# Fitting a nanobody to a helical face of VapC

How does a binder cover a greasy surface that has charges along its edge? This site on ribonuclease VapC from Rhodospirillales is largely helical, with leucines and aromatic rings bordered by arginines and an aspartate. A partner must bury the nonpolar part without stranding polar groups away from water. Our binder is a nanobody of 117 residues. All structures here, and all verdicts on whether binding rises, falls or holds, come from computation rather than measurement.

Target sequence: MVVVDASVAVKWFVPEENWPVARRLLTLDLAMVAPDILAMETMSALLRKHRRREVVDQLPGQALGLLAALRVEAVPHGPLLREATALSLRCRHAVCDCFYLLVAQRRGLPLATFDRRLAALAGSLAIPLWSPDRVQEAP

Starting nanobody: QVQLQESGGGLVQAGGSLRLSCKASGITVSRYDMTWYRQAPGKERELVALILTNGRTYTVDSVKGRFTISRDNVQNTVYLEMNNLKPEDTAVYYCNAVNLQRQQFYWGQGTQVTVSS

Modelled complex:
């Protein structure tokens, strides 16, 4: 199993840097898990791209349907909120990102992310990184 | 130029089976994420089943174990095998071909499935 974040999920639907590596996760027989905010964060990013005219009108709605069909296990964020808030304050990092760290830590799972700051924080917390991008191995 | 033609719909009794076909022209189905959607009267269109370019399949929970999506690359056709049909499966079924990386989206005209009790 692997924890995936929005930086991975966005690349499933948009041809950003490393998108083929992100899509490779979908070809593996590897169960994926995330805090239940994943779909919201992914859609927020895609809708922002749409407002900037970087994607066509159909993409956000199609991506929403495909994301639901990919069956990423959703972990409720509510029970994690107190700890995520504490971690956010201690690390001066976005609380939404802290949910991904807590899911990975509690489940003993690697984190897949293309967010370099989140990857560095995962390292400081001894959370293993899934290696879809060799740049994440440097910090 | 691109056409997706659905067929195989019709009227069937509850517990019955149907096989839907989506014949493609102007694209090669193996290069697209192929999807079946359905739309019941007064409801929004919903995803039912998906087959990725690598052949991996997904189905929504409401039809899992009853519906199977498959692809025939020689015939350039995608199928939806529907078993143990229920009245709530009554809808227009649409075939859809998607390449999100190139932002290409194609829809068929739909085929009516009616399941009577």

Residues are numbered sequentially along each chain, not by an antibody scheme. Each mutant is built on the best design so far, the incumbent, and compared with it. Replacements are always in the binder.

## CDR2 and CDR3 across the helices

The first replacement is Leu50→Tyr in CDR2, where the leucine rests against target Leu66. The binder is now predicted to bind less readily. It has no reliable placement on the target, so we cannot read new contacts. Perhaps the larger ring fits poorly among its present neighbours.

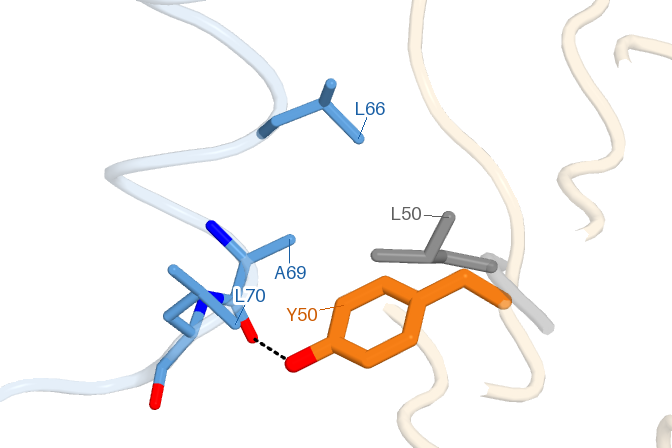
Leu50→Tyr near target Leu66, Ala69 and Leu70, with the old side chain gray, the new one orange and target residues blue. Dashes in these pictures mark polar contacts in a single prediction; the text counts only contacts that most of the models share.

Next comes Thr59→Trp/Val98→Gln/Gln103→Met. Thr59 hydrogen-bonds through its backbone to target Arg71, and Val98 grazes target Gln62 and Leu66. Gln103 lies along target Val55, Val56 and Leu59 and hydrogen-bonds to the Val56 backbone. Computationally, this mutant compares unfavorably with the incumbent. Its position is uncertain. Methionine cannot reproduce glutamine's hydrogen bonding, but any of the replacements could be responsible.

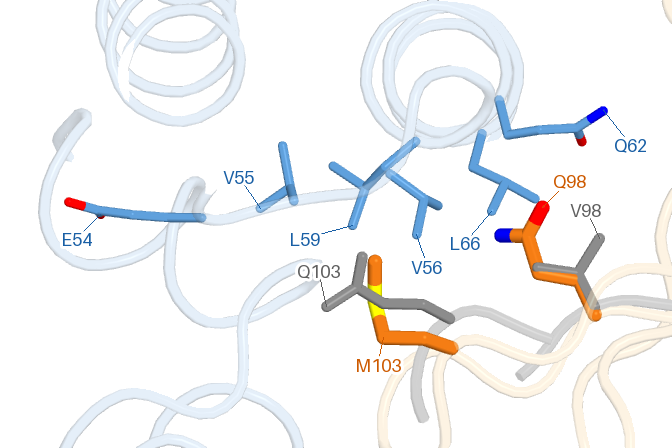
Gln103→Met and Val98→Gln laid onto the earlier design's pose, near target Val55, Val56, Leu59, Gln62 and Leu66.

Arg56→Met replaces a residue that forms a salt bridge with target Asp29 and a hydrogen bond to the backbone of target Leu28. It yields a binder predicted to grip less firmly, and no dependable arrangement emerges. Methionine keeps much of arginine's length but lacks its charge and hydrogen-bond donors, which this polar edge probably favors.

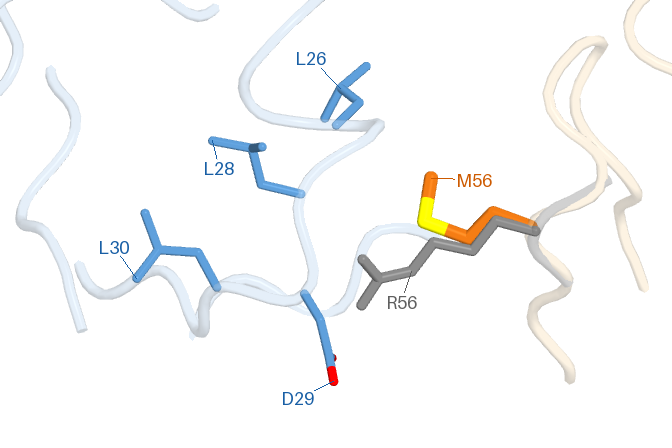
Arg56→Met laid onto the earlier design's pose, beside target Leu26, Leu28 and Asp29.

Thr59→Leu/Gln101→Arg/Gln103→Tyr revisits the binder's contacts with target Arg71 and the Val55–Leu59 stretch, and also alters Gln101, which leans on target Pro15 and Trp19. This form is predicted to grip less tightly. Its placement is unresolved, and we cannot separate the effects of added charge and added bulk.

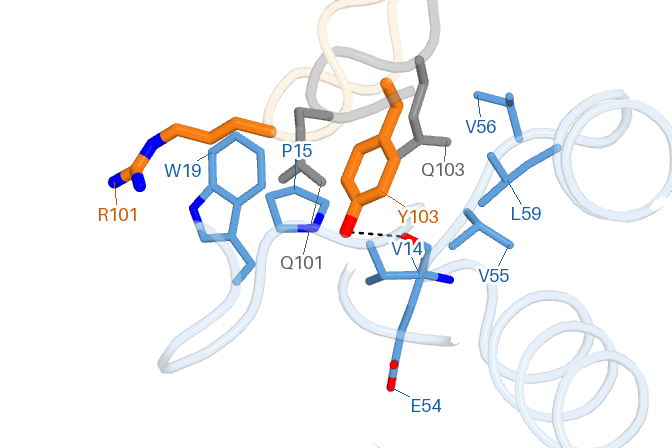
Gln103→Tyr and Gln101→Arg near target Pro15, Trp19, Val55, Val56 and Leu59.

Leu100→Glu changes a CDR3 residue nestled against target Phe13 and Leu66. With it, the binder is expected to bind less readily and finds no convincing seat. The likely cost is stripping water from a carboxylate among hydrocarbon neighbours that cannot compensate.

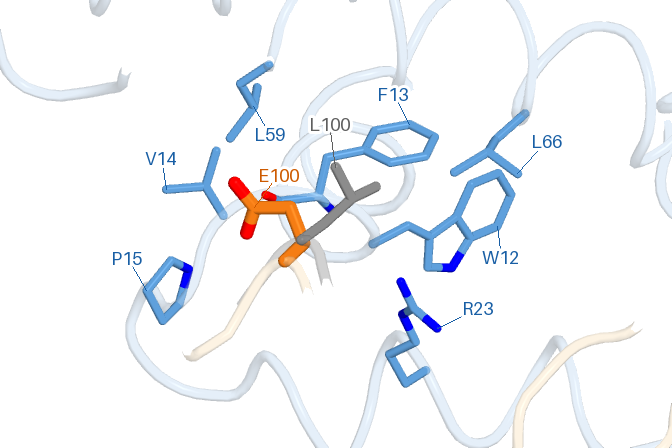
Leu100→Glu laid onto the earlier design's pose, near target Phe13, Leu59 and Leu66.

Tyr58→Phe removes the hydroxyl from a CDR2 ring lying over target Ala69 and Leu70. Computationally, this binder compares very favorably with the incumbent and replaces it. The ring keeps both partners, while the Arg56 salt bridge to target Asp29 and the Thr59 bond to target Arg71 disappear. A purely nonpolar ring may be cheaper to bury here, though the contacts alone do not explain so large a gain.

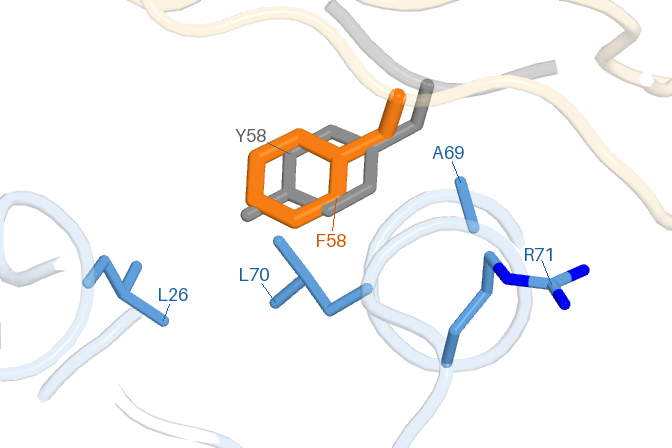
Tyr58→Phe beside target Leu26, Ala69, Leu70 and Arg71.

## Around target Gln62 and Arg23

Phe105→His alters a CDR3 ring that covers target Val56, Gln58, Leu59 and Gln62. It yields a binder predicted to grip far less firmly, with no trustworthy docking geometry. Histidine is aromatic too, but smaller and more polar, so it is probably a poor cover for this patch.

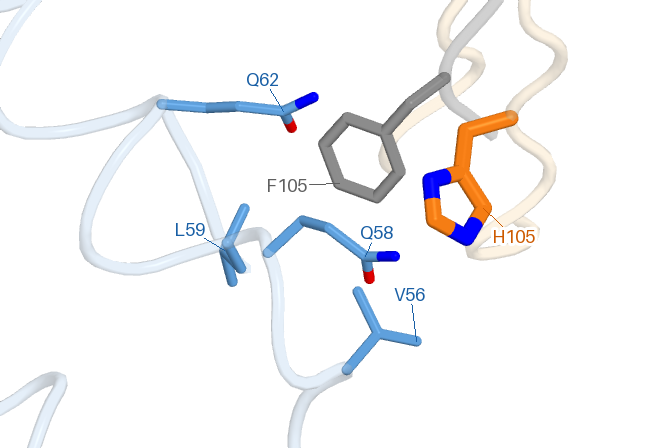
Phe105→His near target Val56, Gln58, Leu59 and Gln62.

Asp33→Arg reverses the charge of a CDR1 residue that forms a salt bridge with target Arg23. This form is predicted to grip far less tightly, and the model cannot place it with confidence. Losing the ion pair is the likely cause, perhaps worsened by repulsion between the arginines.

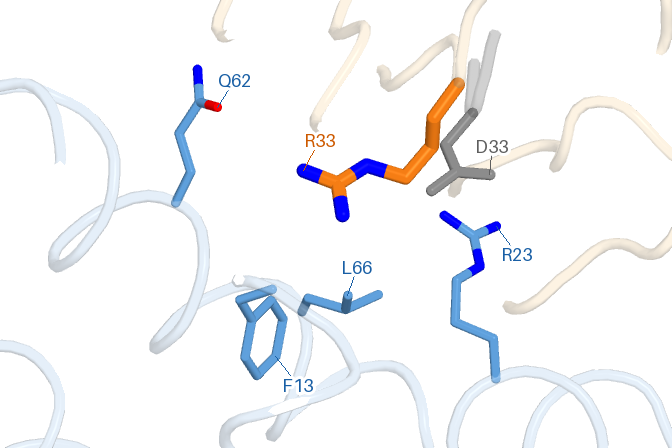
Asp33→Arg near target Phe13, Arg23 and Leu66.

## The CDR2 tip and the central patch

Asn54→Leu changes a residue that touches target Thr27. The binder is now predicted to bind more readily and becomes the incumbent, carrying Phe58 and Leu54. Leucine keeps the Thr27 contact, and binder Gln103 gains a hydrogen bond to the backbone of target Glu54. Leucine may fit better against the threonine's methyl group, but the contacts leave the reason open.

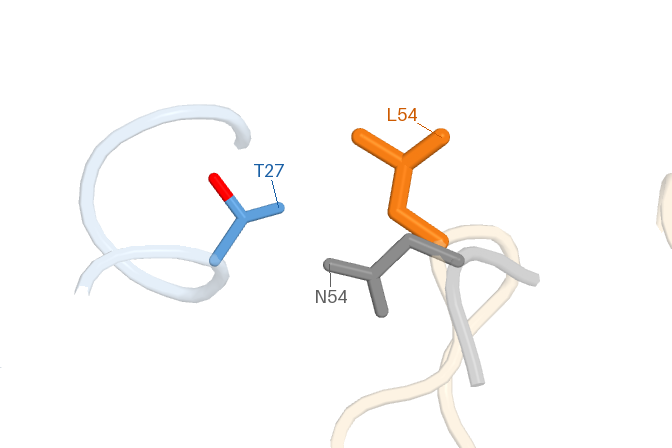
Asn54→Leu beside target Thr27.

Leu54→Glu puts a charge at that same contact with target Thr27. Computationally, the mutant binds comparably to the incumbent, so leucine stays. Glutamate still touches Thr27 and adds a salt bridge to target Arg23. The cost of desolvating the charges may cancel what the pair earns.

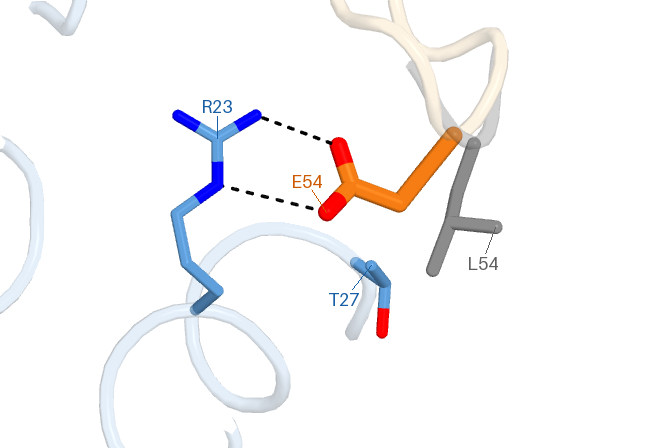
Leu54→Glu with target Arg23 and Thr27.

Leu100→Phe enlarges a residue that, in the incumbent, meets target Phe13, Leu59, Ala63 and Leu66. It yields a binder predicted to grip more firmly and is carried forward. The ring keeps those neighbours and also reaches target Gln62. Taken with the glutamate result, this suggests a hydrophobic hollow with room for more than leucine.

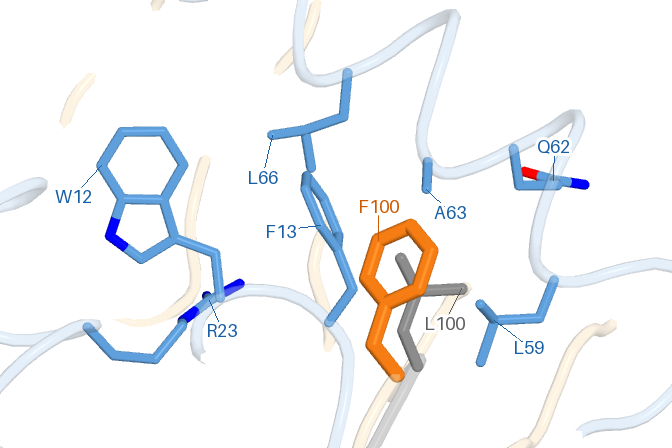
Leu100→Phe among target Phe13, Leu59, Gln62, Ala63 and Leu66.

Leu54→Glu returns, now alongside Phe100, again replacing the leucine that touches target Thr27. This form is predicted to grip about as tightly as the incumbent, which stays. The Thr27 contact and the salt bridge to target Arg23 recur, so once more an extra ion pair brings no evident net benefit.

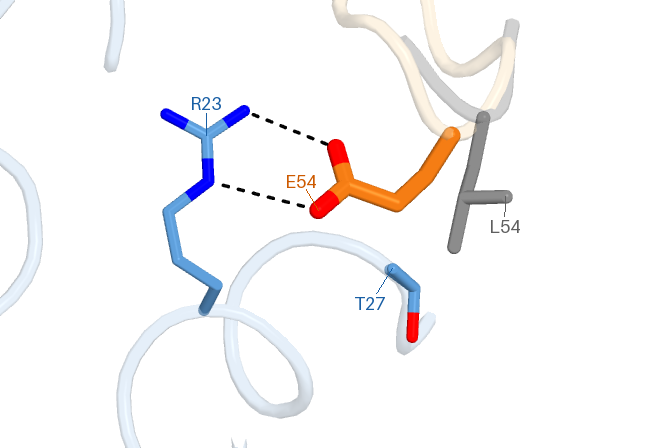
Leu54→Glu in the Phe100 design, with target Arg23 and Thr27.

## The Gln62 flank and the CDR2 face

Asn96→Phe replaces a CDR3 residue that only brushes target Gln62. The binder is expected to bind much as before, and the replacement is not kept. The ring settles against Gln62, but binder Phe58 loses target Ala69 and binder Phe105 loses target Val56. Contact gained here seems to be paid for elsewhere.

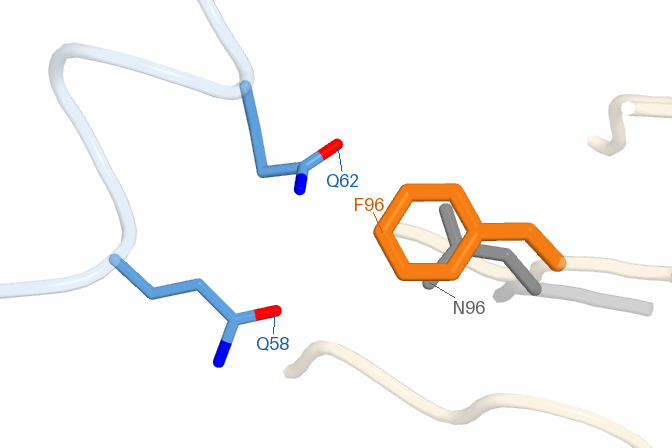
Asn96→Phe near target Gln58 and Gln62.

Asp33→Gln/Phe58→Tyr/Asn96→Thr alters the partner of target Arg23, the ring over target Ala69 and Leu70, and the light contact with target Gln62. Computationally, it compares very unfavorably with the incumbent. Gln33 makes no salt bridge and only skims target Leu66, Tyr58 keeps the ring's partners, and Thr96 has no stable contact. Binder Tyr37 comes to rest on target Gln62. Earlier single mutants make positions 33 and 58 plausible suspects, but this one cannot divide the blame.

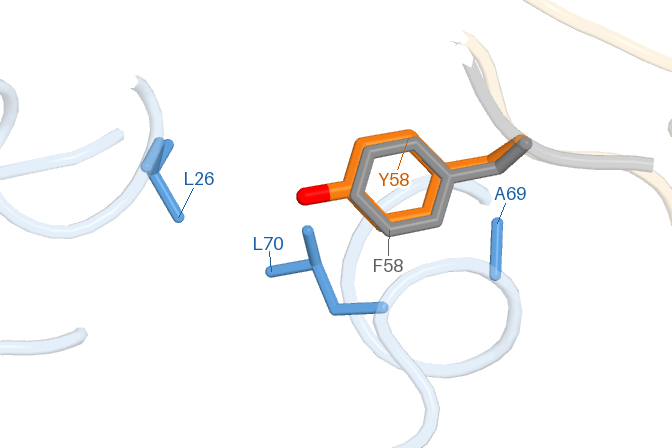
Phe58→Tyr beside target Leu26, Ala69 and Leu70.

Leu50→Tyr/Leu52→Phe/Leu54→Glu replaces CDR2 leucines that touch target Leu66, Leu26 and Thr27, respectively. It yields a binder predicted to grip more firmly, and all three enter the incumbent. Tyr50 keeps Leu66, Phe52 spans Leu26 and Thr27, and Glu54 touches Thr27 while pairing with target Arg23.

The surroundings shift as well. Binder Thr53 gains a hydrogen bond to target Arg23, Phe58 reaches target Leu66, and Val60 meets target Ala69. Arg56 loses its bond to the target's Leu28 backbone, and Phe100 leaves Leu66. Tyr50 alone was unfavorable in the starting design and Glu54 alone was neutral, so Phe52, the combination or the intervening replacements may explain the gain. We cannot credit any one residue.

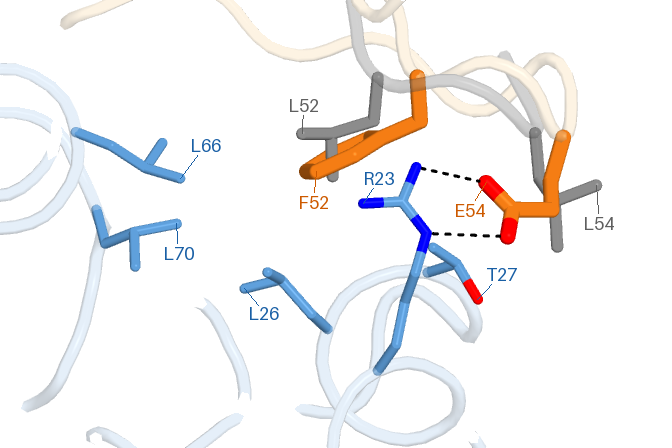
Leu52→Phe and Leu54→Glu near target Arg23, Leu26 and Thr27.

Phe52→Thr shrinks the side chain spanning target Leu26 and Thr27. This form is predicted to grip far less tightly, so phenylalanine stays. Threonine makes only glancing contact with target Arg23, Leu26 and Leu66. Binder Glu54 and Arg56 settle against Arg23 and Leu26, respectively, but Arg56 loses its Thr27 contact and its bond to the Leu26 backbone, and Val60 leaves target Ala69. The ring probably fills space that threonine cannot.

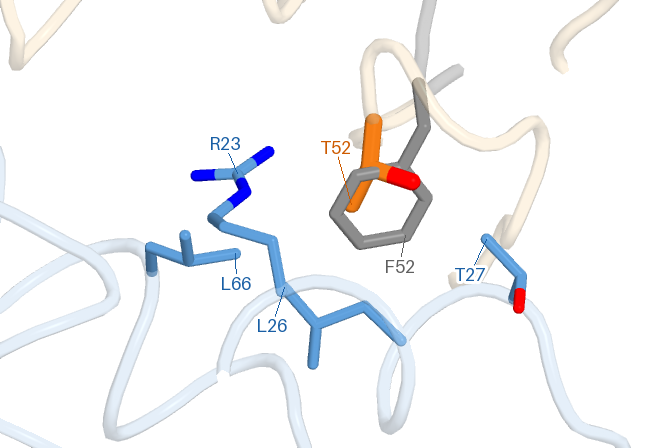
Phe52→Thr near target Arg23, Leu26, Thr27 and Leu66.

## The whole interface

The best design overall carries Leu50→Tyr/Leu52→Phe/Asn54→Glu/Tyr58→Phe/Leu100→Phe. It is predicted to bind far better than the starting nanobody, with a confidently modelled interface.

Final nanobody: QVQLQESGGGLVQAGGSLRLSCKASGITVSRYDMTWYRQAPGKERELVAYIFTEGRTFTVDSVKGRFTISRDNVQNTVYLEMNNLKPEDTAVYYCNAVNFQRQQFYWGQGTQVTVSS

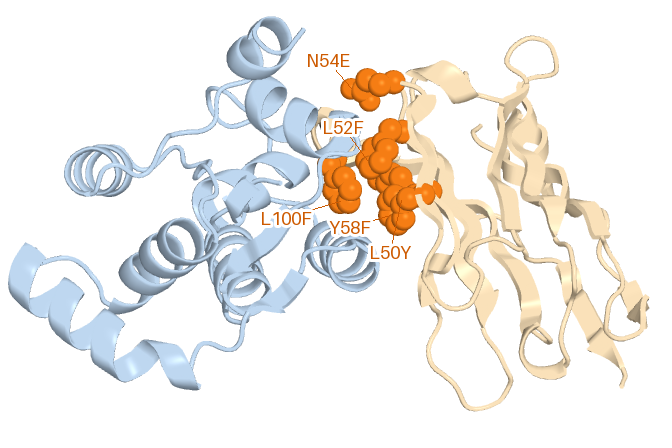
The final complex, with the target pale blue, the binder pale orange and side chains that differ from the start as orange spheres.

The predictions favor large nonpolar rings over this target's hydrophobic surface. Binder Phe52 covers target Leu26 and Thr27, and Phe58 covers target Leu66, Ala69 and Leu70. Phe100 fills the space by target Phe13 and Leu59, while Phe105 lies over target Val56 through Gln62. Tyr50 has support only in its final company.

At the edges, they favor complementary charge: binder Asp33 opposite target Arg23, and binder Arg56 by target Asp29, whose salt bridge is present again in the final model. Position 54 accepts leucine or glutamate. Binder Gln101 and Gln103 hydrogen-bond to target backbone and seem worth keeping, though neither was changed alone.

The predictions discourage a carboxylate at binder position 100, a hydroxyl on the ring at 58, smaller polar residues at 52 or 105, and giving up the charges at 33 or 56. An added salt bridge or ring should be weighed against what it displaces and what it costs to bury.